Target, a DUF2283 domain-containing protein from Verrucomicrobiota: MKKETQKLIVHSSRPPVVEFDAEAMAVYVRFRPGKVARTVECEASSMHVAIDLNGRGDVLGIEAIGMQELVIEQLLAAARVETPKIDYSRARLIATGSLIPA

Starting binder, a 125-residue nanobody: QVQLQESGGGLVQPGGSLRLSCAASGFTSVIKRMGWFRQAPGKEREFVAASYRRVDSTNYADSVKGRFTISTDNAKNTVYLQMNSLNSGDTAVYYCAALVNFNSNYRSPSAWDYWGQGTQVTVSS

In silico complex, binder last:
Amino acid sequence: MKKETQKLIVHSSRPPVVEFDAEAMAVYVRFRPGKVARTVECEASSMHVAIDLNGRGDVLGIEAIGMQELVIEQLLAAARVETPKIDYSRARLIATGSLIPA
Amino acid sequence: QVQLQESGGGLVQPGGSLRLSCAASGFTSVIKRMGWFRQAPGKEREFVAASYRRVDSTNYADSVKGRFTISTDNAKNTVYLQMNSLNSGDTAVYYCAALVNFNSNYRSPSAWDYWGQGTQVTVSS
């Protein structure tokens, strides 16, 4: 009953672009470009997590605020987002005080 | 679309205070950040302050730290800029901006997706 759990899926296997705002402890993992049509907030209690969706419901990216360390697998689990196999060694990092994702 | 409307600009004496407001309308649920830029005559538009919509996390230009305070009223989709201890270097057109795409280069005007029309602030004796 996948529609009942509202499983969110990344439909791209391209390496993501990761953007950091170290001053705000904010990170954005962008899996694909596109116009954000809807943002879904995660109910996780330890940090603010939001998932951006396009008009078709495809995941564009995930925002996390209050995160001092980015572990992408943990962020995906917290957001309940599934991805295809992605080569994270080719991910690009854009930040004023960047860290390489774990 | 998102539309932004600034208000609260005017003439103020050095050392004085002024509060700017910016109301967002339209498709406001996708706004991630709201912020303020300013442009003095003959100069480039420069970053002043920004705030995340959903959390109290703010950034300021060094030239305004301790004097300006950005705040939000999420129920009204409104951002404010409280400007204290104003000096002649603060004279500019102040622009409200909204960021719907996360962008770590937020201090650059090119990062921002929507803009207001601007409100004039003039500091003179």

The site lay mostly on the target's strands, where acidic residues (E19, D21, E41, D52, E63) mingled with nonpolar and aromatic ones (A26, Y28, I65). Helical E23 and A24 and the loop around V36 bordered it, and all three of the binder's CDR loops made contact. Residues are numbered sequentially along each chain, not by an antibody scheme.

All structures and binding outcomes here were computed, not measured. Each trial mutated the incumbent, the best design up to that point.

## Trial 1

In terms of predicted binding, V30->T + N101->Q was neither a gain nor a loss relative to the starting design. In CDR1, V30 had rested against target V36, whereas the more polar threonine found no stable partner, and binder F27 left target A37. In CDR3, Q101 only grazed target V36, much as the asparagine had. The lost contacts apparently mattered little, and the starting design stayed.

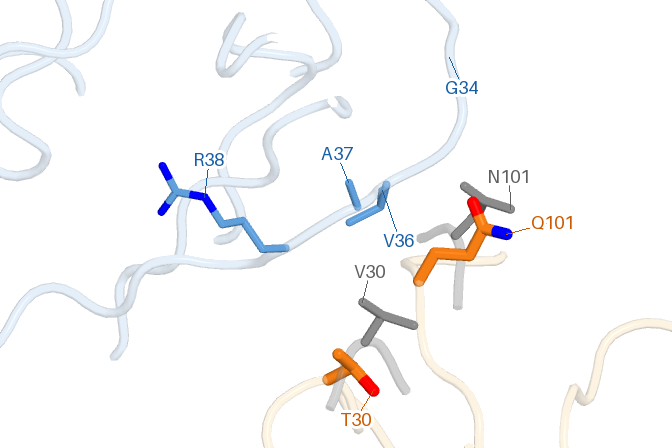
V30->T + N101->Q near target G34, V36, A37 and R38, with old side chains gray, new ones orange and target residues blue. Here and below, any dashes link polar atoms that lie close in one sampled model; the description keeps to bonds found in a majority of the models.

## Trial 2

With Y52->K + F102->M in place, the binder was predicted to fall far short of the incumbent. Y52 in CDR2 had covered target A24, A26 and I65 and hydrogen-bonded to D21. F102 in CDR3 had lain across target E19, A26, V27, Y28 and E63. The mutant could not be placed reliably, perhaps because flexible chains were poor substitutes for broad, rigid rings.

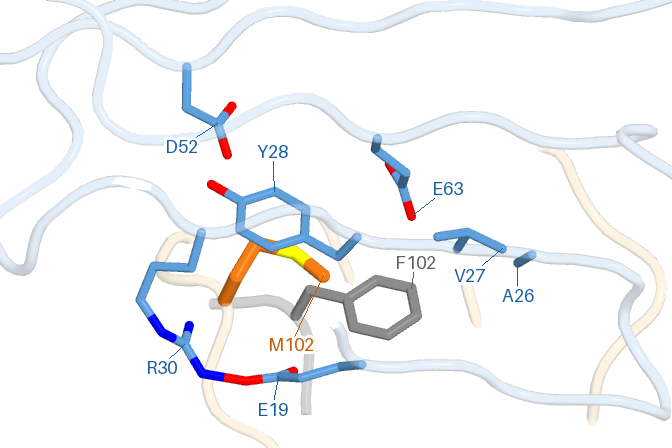
F102->M among target E19, A26, Y28 and E63.

## Trial 3

In silico, K32->H + S104->Y left affinity about unchanged, and the incumbent stayed. In CDR1, histidine replaced the lysine's salt bridge to target D52 with hydrogen bonds to D52 and E63. In CDR3, tyrosine kept the backbone hydrogen bond to target E19 but leaned on that residue where the serine hydroxyl had bonded to it. Binder F102 lost touch with target A26 and V27. The new contacts may have offset the old.

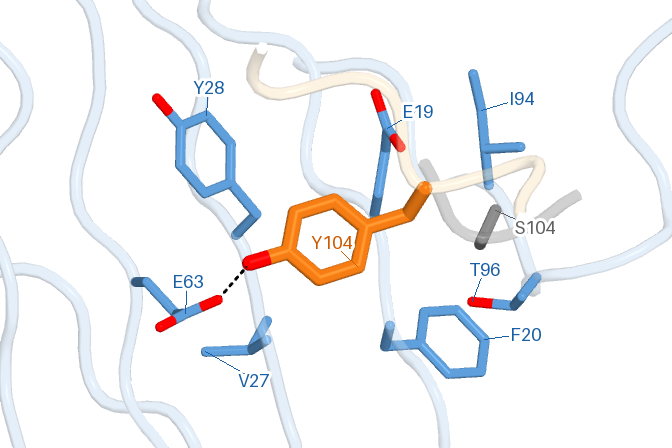
S104->Y near target E19, F20 and T96.

## Trial 4

The S29->D + N59->Q mutant looked like an improvement in the predictions and became the incumbent. S29 in CDR1 had lacked a stable partner, and the aspartate just reached target T39. In CDR2, Q59 lay against target E23 instead of hydrogen-bonding to it. Binder K32 and Y106 gained contact with target E63 and D21 respectively, while binder F27 lost A37. These small shifts did not clearly explain the gain.

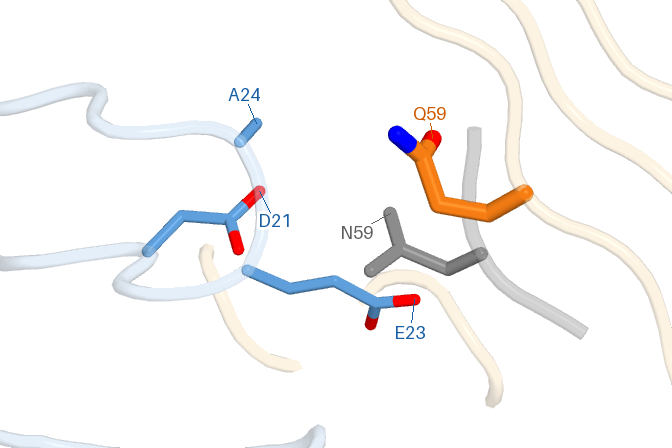
N59->Q beside target D21, E23 and A24.

## Trial 5

For predicted binding, V30->I + K32->T was a large step backward. Isoleucine touched target V36 and R38 just as valine had. Threonine, short and uncharged, gave up the lysine's salt bridge to target D52 and its contact with Y28, and scarcely reached E63. That made position 32 the likelier cause, although the mutations were not separated.

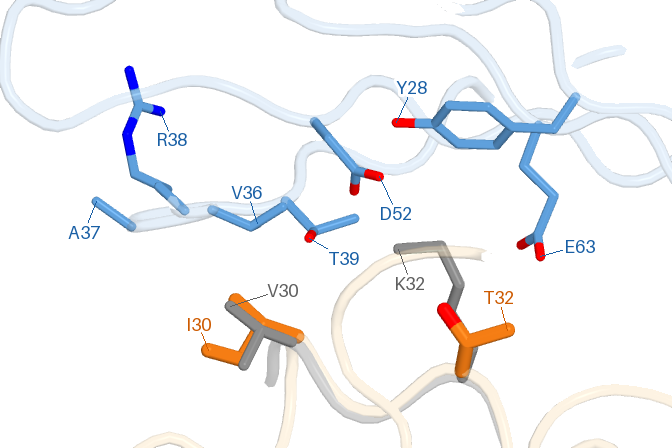
V30->I + K32->T with target Y28, V36, R38, D52 and E63.

## Trial 6

With N101->T + S104->D, the modelled binder underperformed the incumbent. Threonine lost only N101's faint contacts with target G34 and V36. S104, however, had hydrogen-bonded to target E19 and the F20 backbone, and aspartate replaced those bonds with a negative charge close to E19. Repulsion plausibly contributed, as may binder K32's loss of contact with target Y28 and E63.

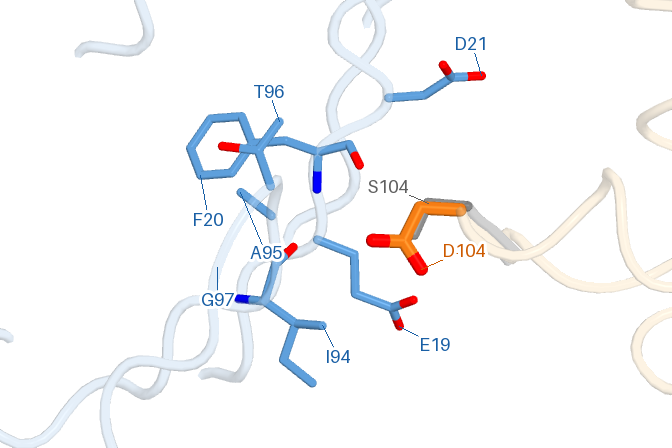
S104->D near target E19, F20, D21 and T96.

## Trial 7

R54->N + F102->I was computed to lower affinity sharply, and no trustworthy binding mode emerged. R54 in CDR2 had formed a salt bridge with target E41, which a short, neutral asparagine could not supply. Isoleucine kept position 102 nonpolar, but its branched shape may have fitted poorly over target A26 and Y28. Either change could have been responsible.

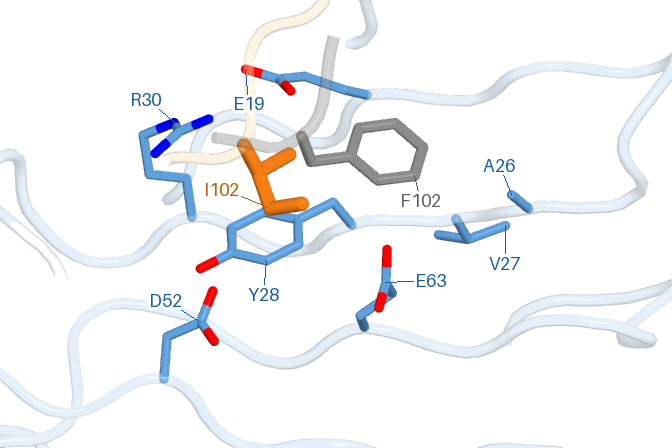
F102->I among target E19, A26, Y28 and E63.

## Trial 8

The V30->T + V55->S mutant looked like a step forward in the models and became the incumbent. This time T30 preserved the valine's contacts with target V36 and R38. In CDR2, serine gave up target H48 but stayed against I65 and added a hydrogen bond to the A24 backbone. Binder Y52 moved its hydrogen bond from target D21 to E63, and binder R54 reached A50, while F102 lost target V27 and E63. A small polar residue at 55 may have let CDR2 settle better, though it was not tested alone.

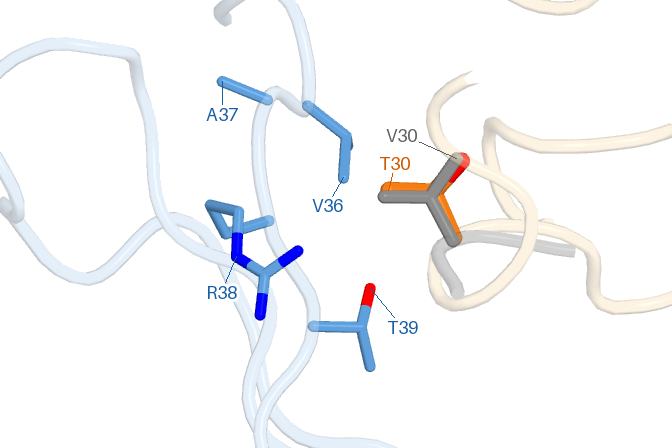
V30->T beside target V36, A37, R38 and T39.

## Trial 9

In predicted binding, D29->E + Y52->L was a step down from the incumbent. D29 had by now formed a hydrogen bond to the target T39 backbone, whereas the longer glutamate merely touched T39. Leucine kept only target I65, losing the tyrosine's contact with A24 and A26 and its hydrogen bond to E63. Binder S55 and S57 also lost their bonds to the target backbone, suggesting that the ring had helped position the loop.

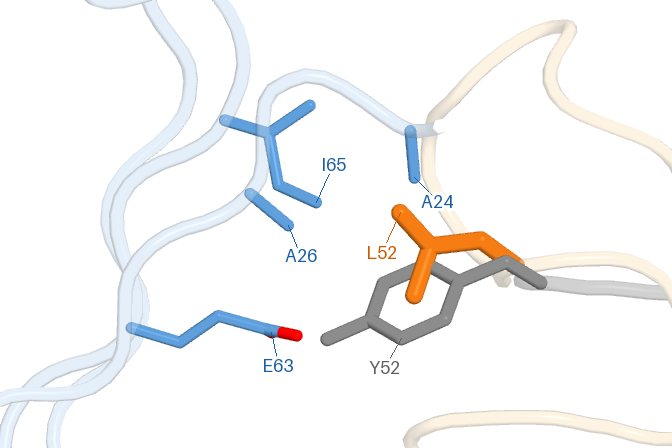
Y52->L with target A24, A26, E63 and I65.

## Trial 10

Carrying S55->N + N101->E, the binder was expected to trail the incumbent. Asparagine kept both the hydrogen bond to the target A24 backbone and the contact with I65, and E101 only brushed target G34 and K35. Nearby, binder R54 lost target A50, and binder S57 lost its bond to the E23 backbone. The larger residue at 55 may have nudged its neighbors, but the mutated residues' own contacts explained little.

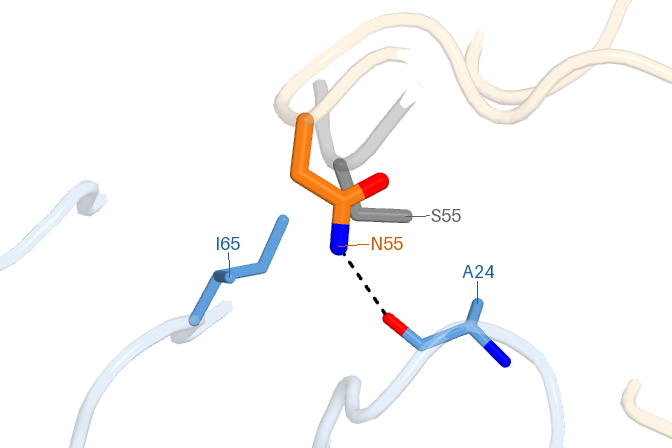
S55->N beside target A24 and I65.

## Trial 11

By computation, S55->A + S104->L lowered affinity. Both mutations removed a hydroxyl. Alanine still touched target I65 but lost the bond to the A24 backbone. Leucine spread over target E19, D21, I94, A95 and T96, yet lost the serine's hydrogen bonds to E19 and T96. Binder Y52 and S57 lost their hydrogen bonds too. Wider nonpolar contact apparently did not repay the lost polar interactions.

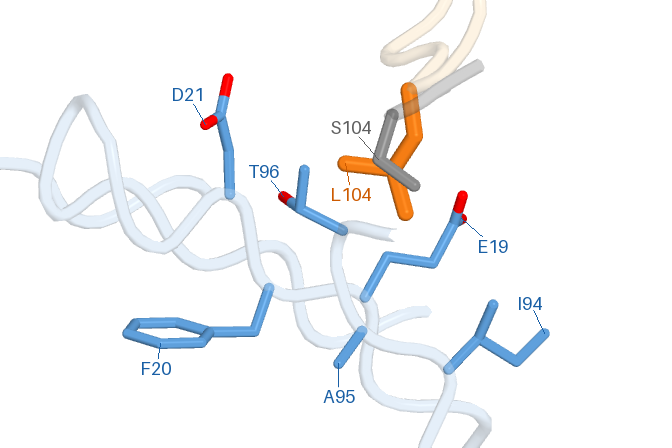
S104->L among target E19, D21, I94, A95 and T96.

## Trial 12

The S55->F + Y114->L mutant looked far weaker in the predictions. Phenylalanine touched target I65 but made no bond to the A24 backbone. Binder K32 lost target Y28 and E63, and binder R54 lost A50, consistent with a bulky ring displacing the loops. Position 114 in CDR3 had no lasting target contact with either residue, although an effect on loop shape could not be excluded.

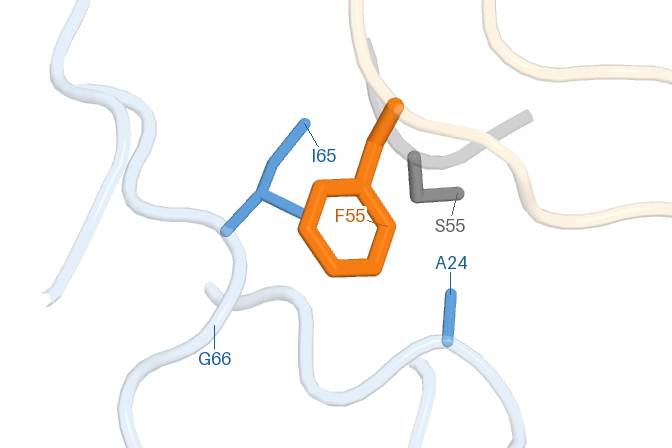
S55->F near target A24, I65 and G66.

## Trial 13

In terms of modelled binding, F27->L + T30->L was a major setback. F27 had only skimmed target A37, and leucine made no lasting contact. L30 touched target A37 as well as V36 and R38, but binder V100 lost V36. The contacts did not account for so large a drop. One possibility is that F27 supported the CDR1 fold, as an aromatic residue there often does.

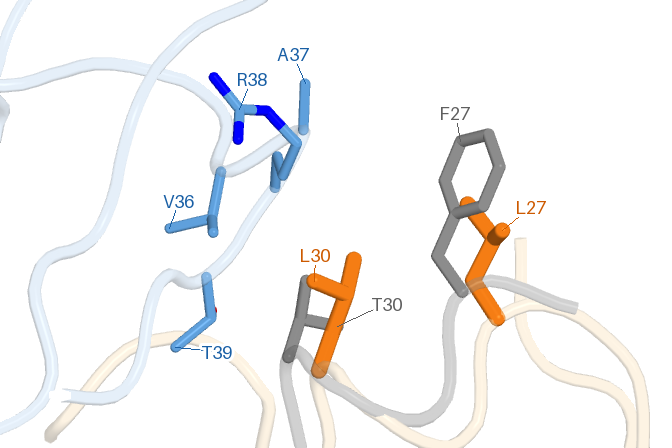
F27->L + T30->L near target V36, A37, R38 and T39.

## Trial 14

With K32->I + S104->N, the predicted binding fell far below the incumbent's, and the binder's placement became uncertain. Isoleucine could not reproduce the lysine's salt bridge to target D52, and asparagine may have disturbed the serine's bonds to target E19 and T96. Together with the histidine and threonine results, this suggested that position 32 needed a donor long enough to reach the target's acids.

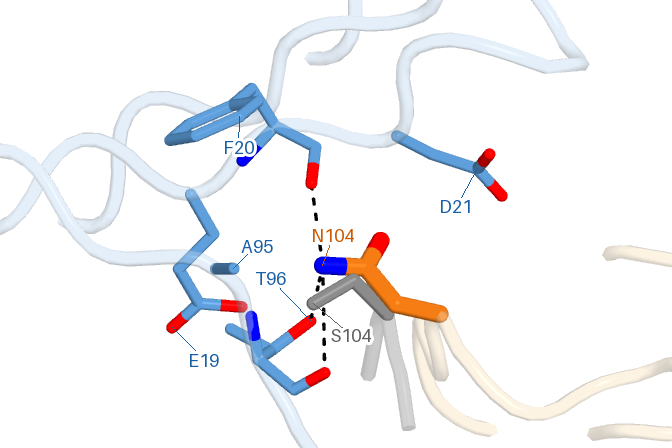
S104->N near target E19, D21 and T96.

## Trial 15

In silico, R54->K + F102->L weakened binding greatly, leaving no dependable model of the complex. Both mutations were conservative. Lysine kept the charge but lacked the broad guanidinium group with which R54 had bridged target E41 and E63. Leucine stayed nonpolar but lacked the flat ring that had covered target A26 and Y28. Shape probably mattered at one or both positions.

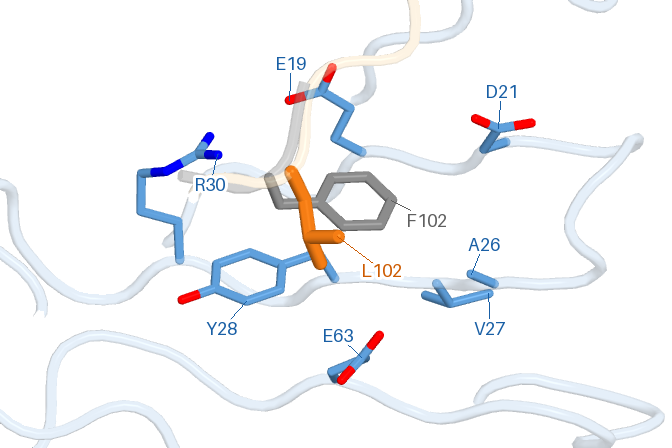
F102->L, overlaid on the incumbent's pose, with target E19, D21, A26 and Y28.

## Trial 16

The L99->Q + N101->Q mutant looked stronger in the predictions and became the incumbent. Position 99 in CDR3 made no stable target contact before or after. Q101, one methylene longer than asparagine, lay against target V36 and hydrogen-bonded to the backbone of G34 and V36. This may have outweighed binder K32's loss of target Y28 and binder R107's lost salt bridge to E23. Q101 had made no such bonds in trial 1, so its reach seemingly depended on Q99 or the intervening mutations.

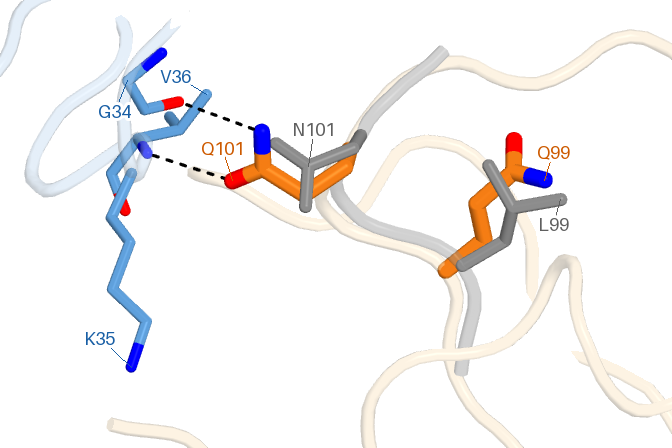
L99->Q + N101->Q near target G34, K35 and V36.

## Trial 17

For predicted binding, S55->D + F102->N was a large step backward, with no reliable placement on the target. Aspartate brought a negative charge to an already acidic site, where serine had bonded to the target A24 backbone. Asparagine put a small polar group where the ring had covered target A26 and Y28. Either could have been costly.

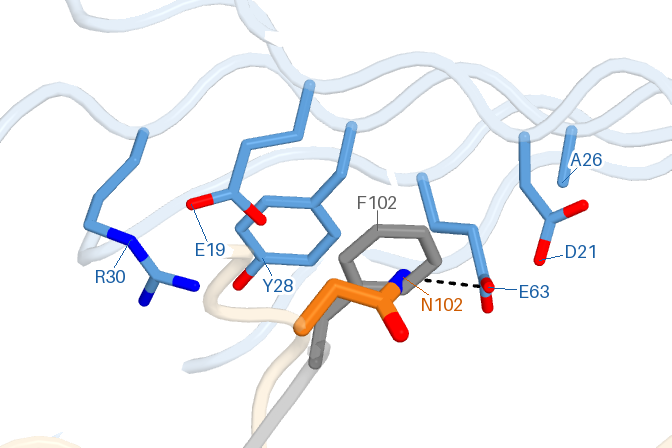
F102->N among target E19, D21, A26 and Y28.

## What the target wants

The best design came from trial 16 and carried S29->D + V30->T + V55->S + N59->Q + L99->Q + N101->Q. It had a confidently modelled interface and was predicted to bind far better than the starting design.

Final sequence: QVQLQESGGGLVQPGGSLRLSCAASGFTDTIKRMGWFRQAPGKEREFVAASYRRSDSTQYADSVKGRFTISTDNAKNTVYLQMNSLNSGDTAVYYCAAQVQFNSNYRSPSAWDYWGQGTQVTVSS

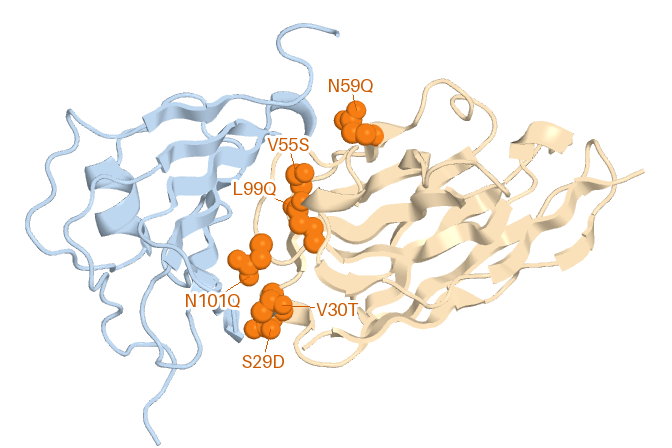
The final complex, with the target pale blue, the binder pale orange and side chains that differ from the start shown as orange spheres.

Because mutations came in pairs, preferences at single positions remain inferences. The predictions favored an aromatic core, with binder F102 over target A26 and Y28, and binder Y52 over target A24, A26 and I65, its hydroxyl reaching E63. Around that core they favored basic residues facing the target's acids: binder K32 at D52, R33 at D21, and R54 at E41 and E63. Histidine appeared tolerable at 32, and R33 was never varied.

At the edges, the predictions favored well-fitted hydrogen-bonding groups. Binder S55, S57, D29 and Q101 engaged the target backbone at A24, E23, T39 and G34/V36 respectively. Binder S104 bonded to target E19 and T96, although tyrosine was tolerated there in one pairing. A compact threonine or valine at binder position 30 suited target V36 and R38.

The predictions disfavored designs that lost the ring at binder position 52 or 102, replaced R54, or put a branched, uncharged residue at 32. They also disfavored those with bulk at 55 or an acid at 55 or 104, close to a target surface that was already rich in negative charge.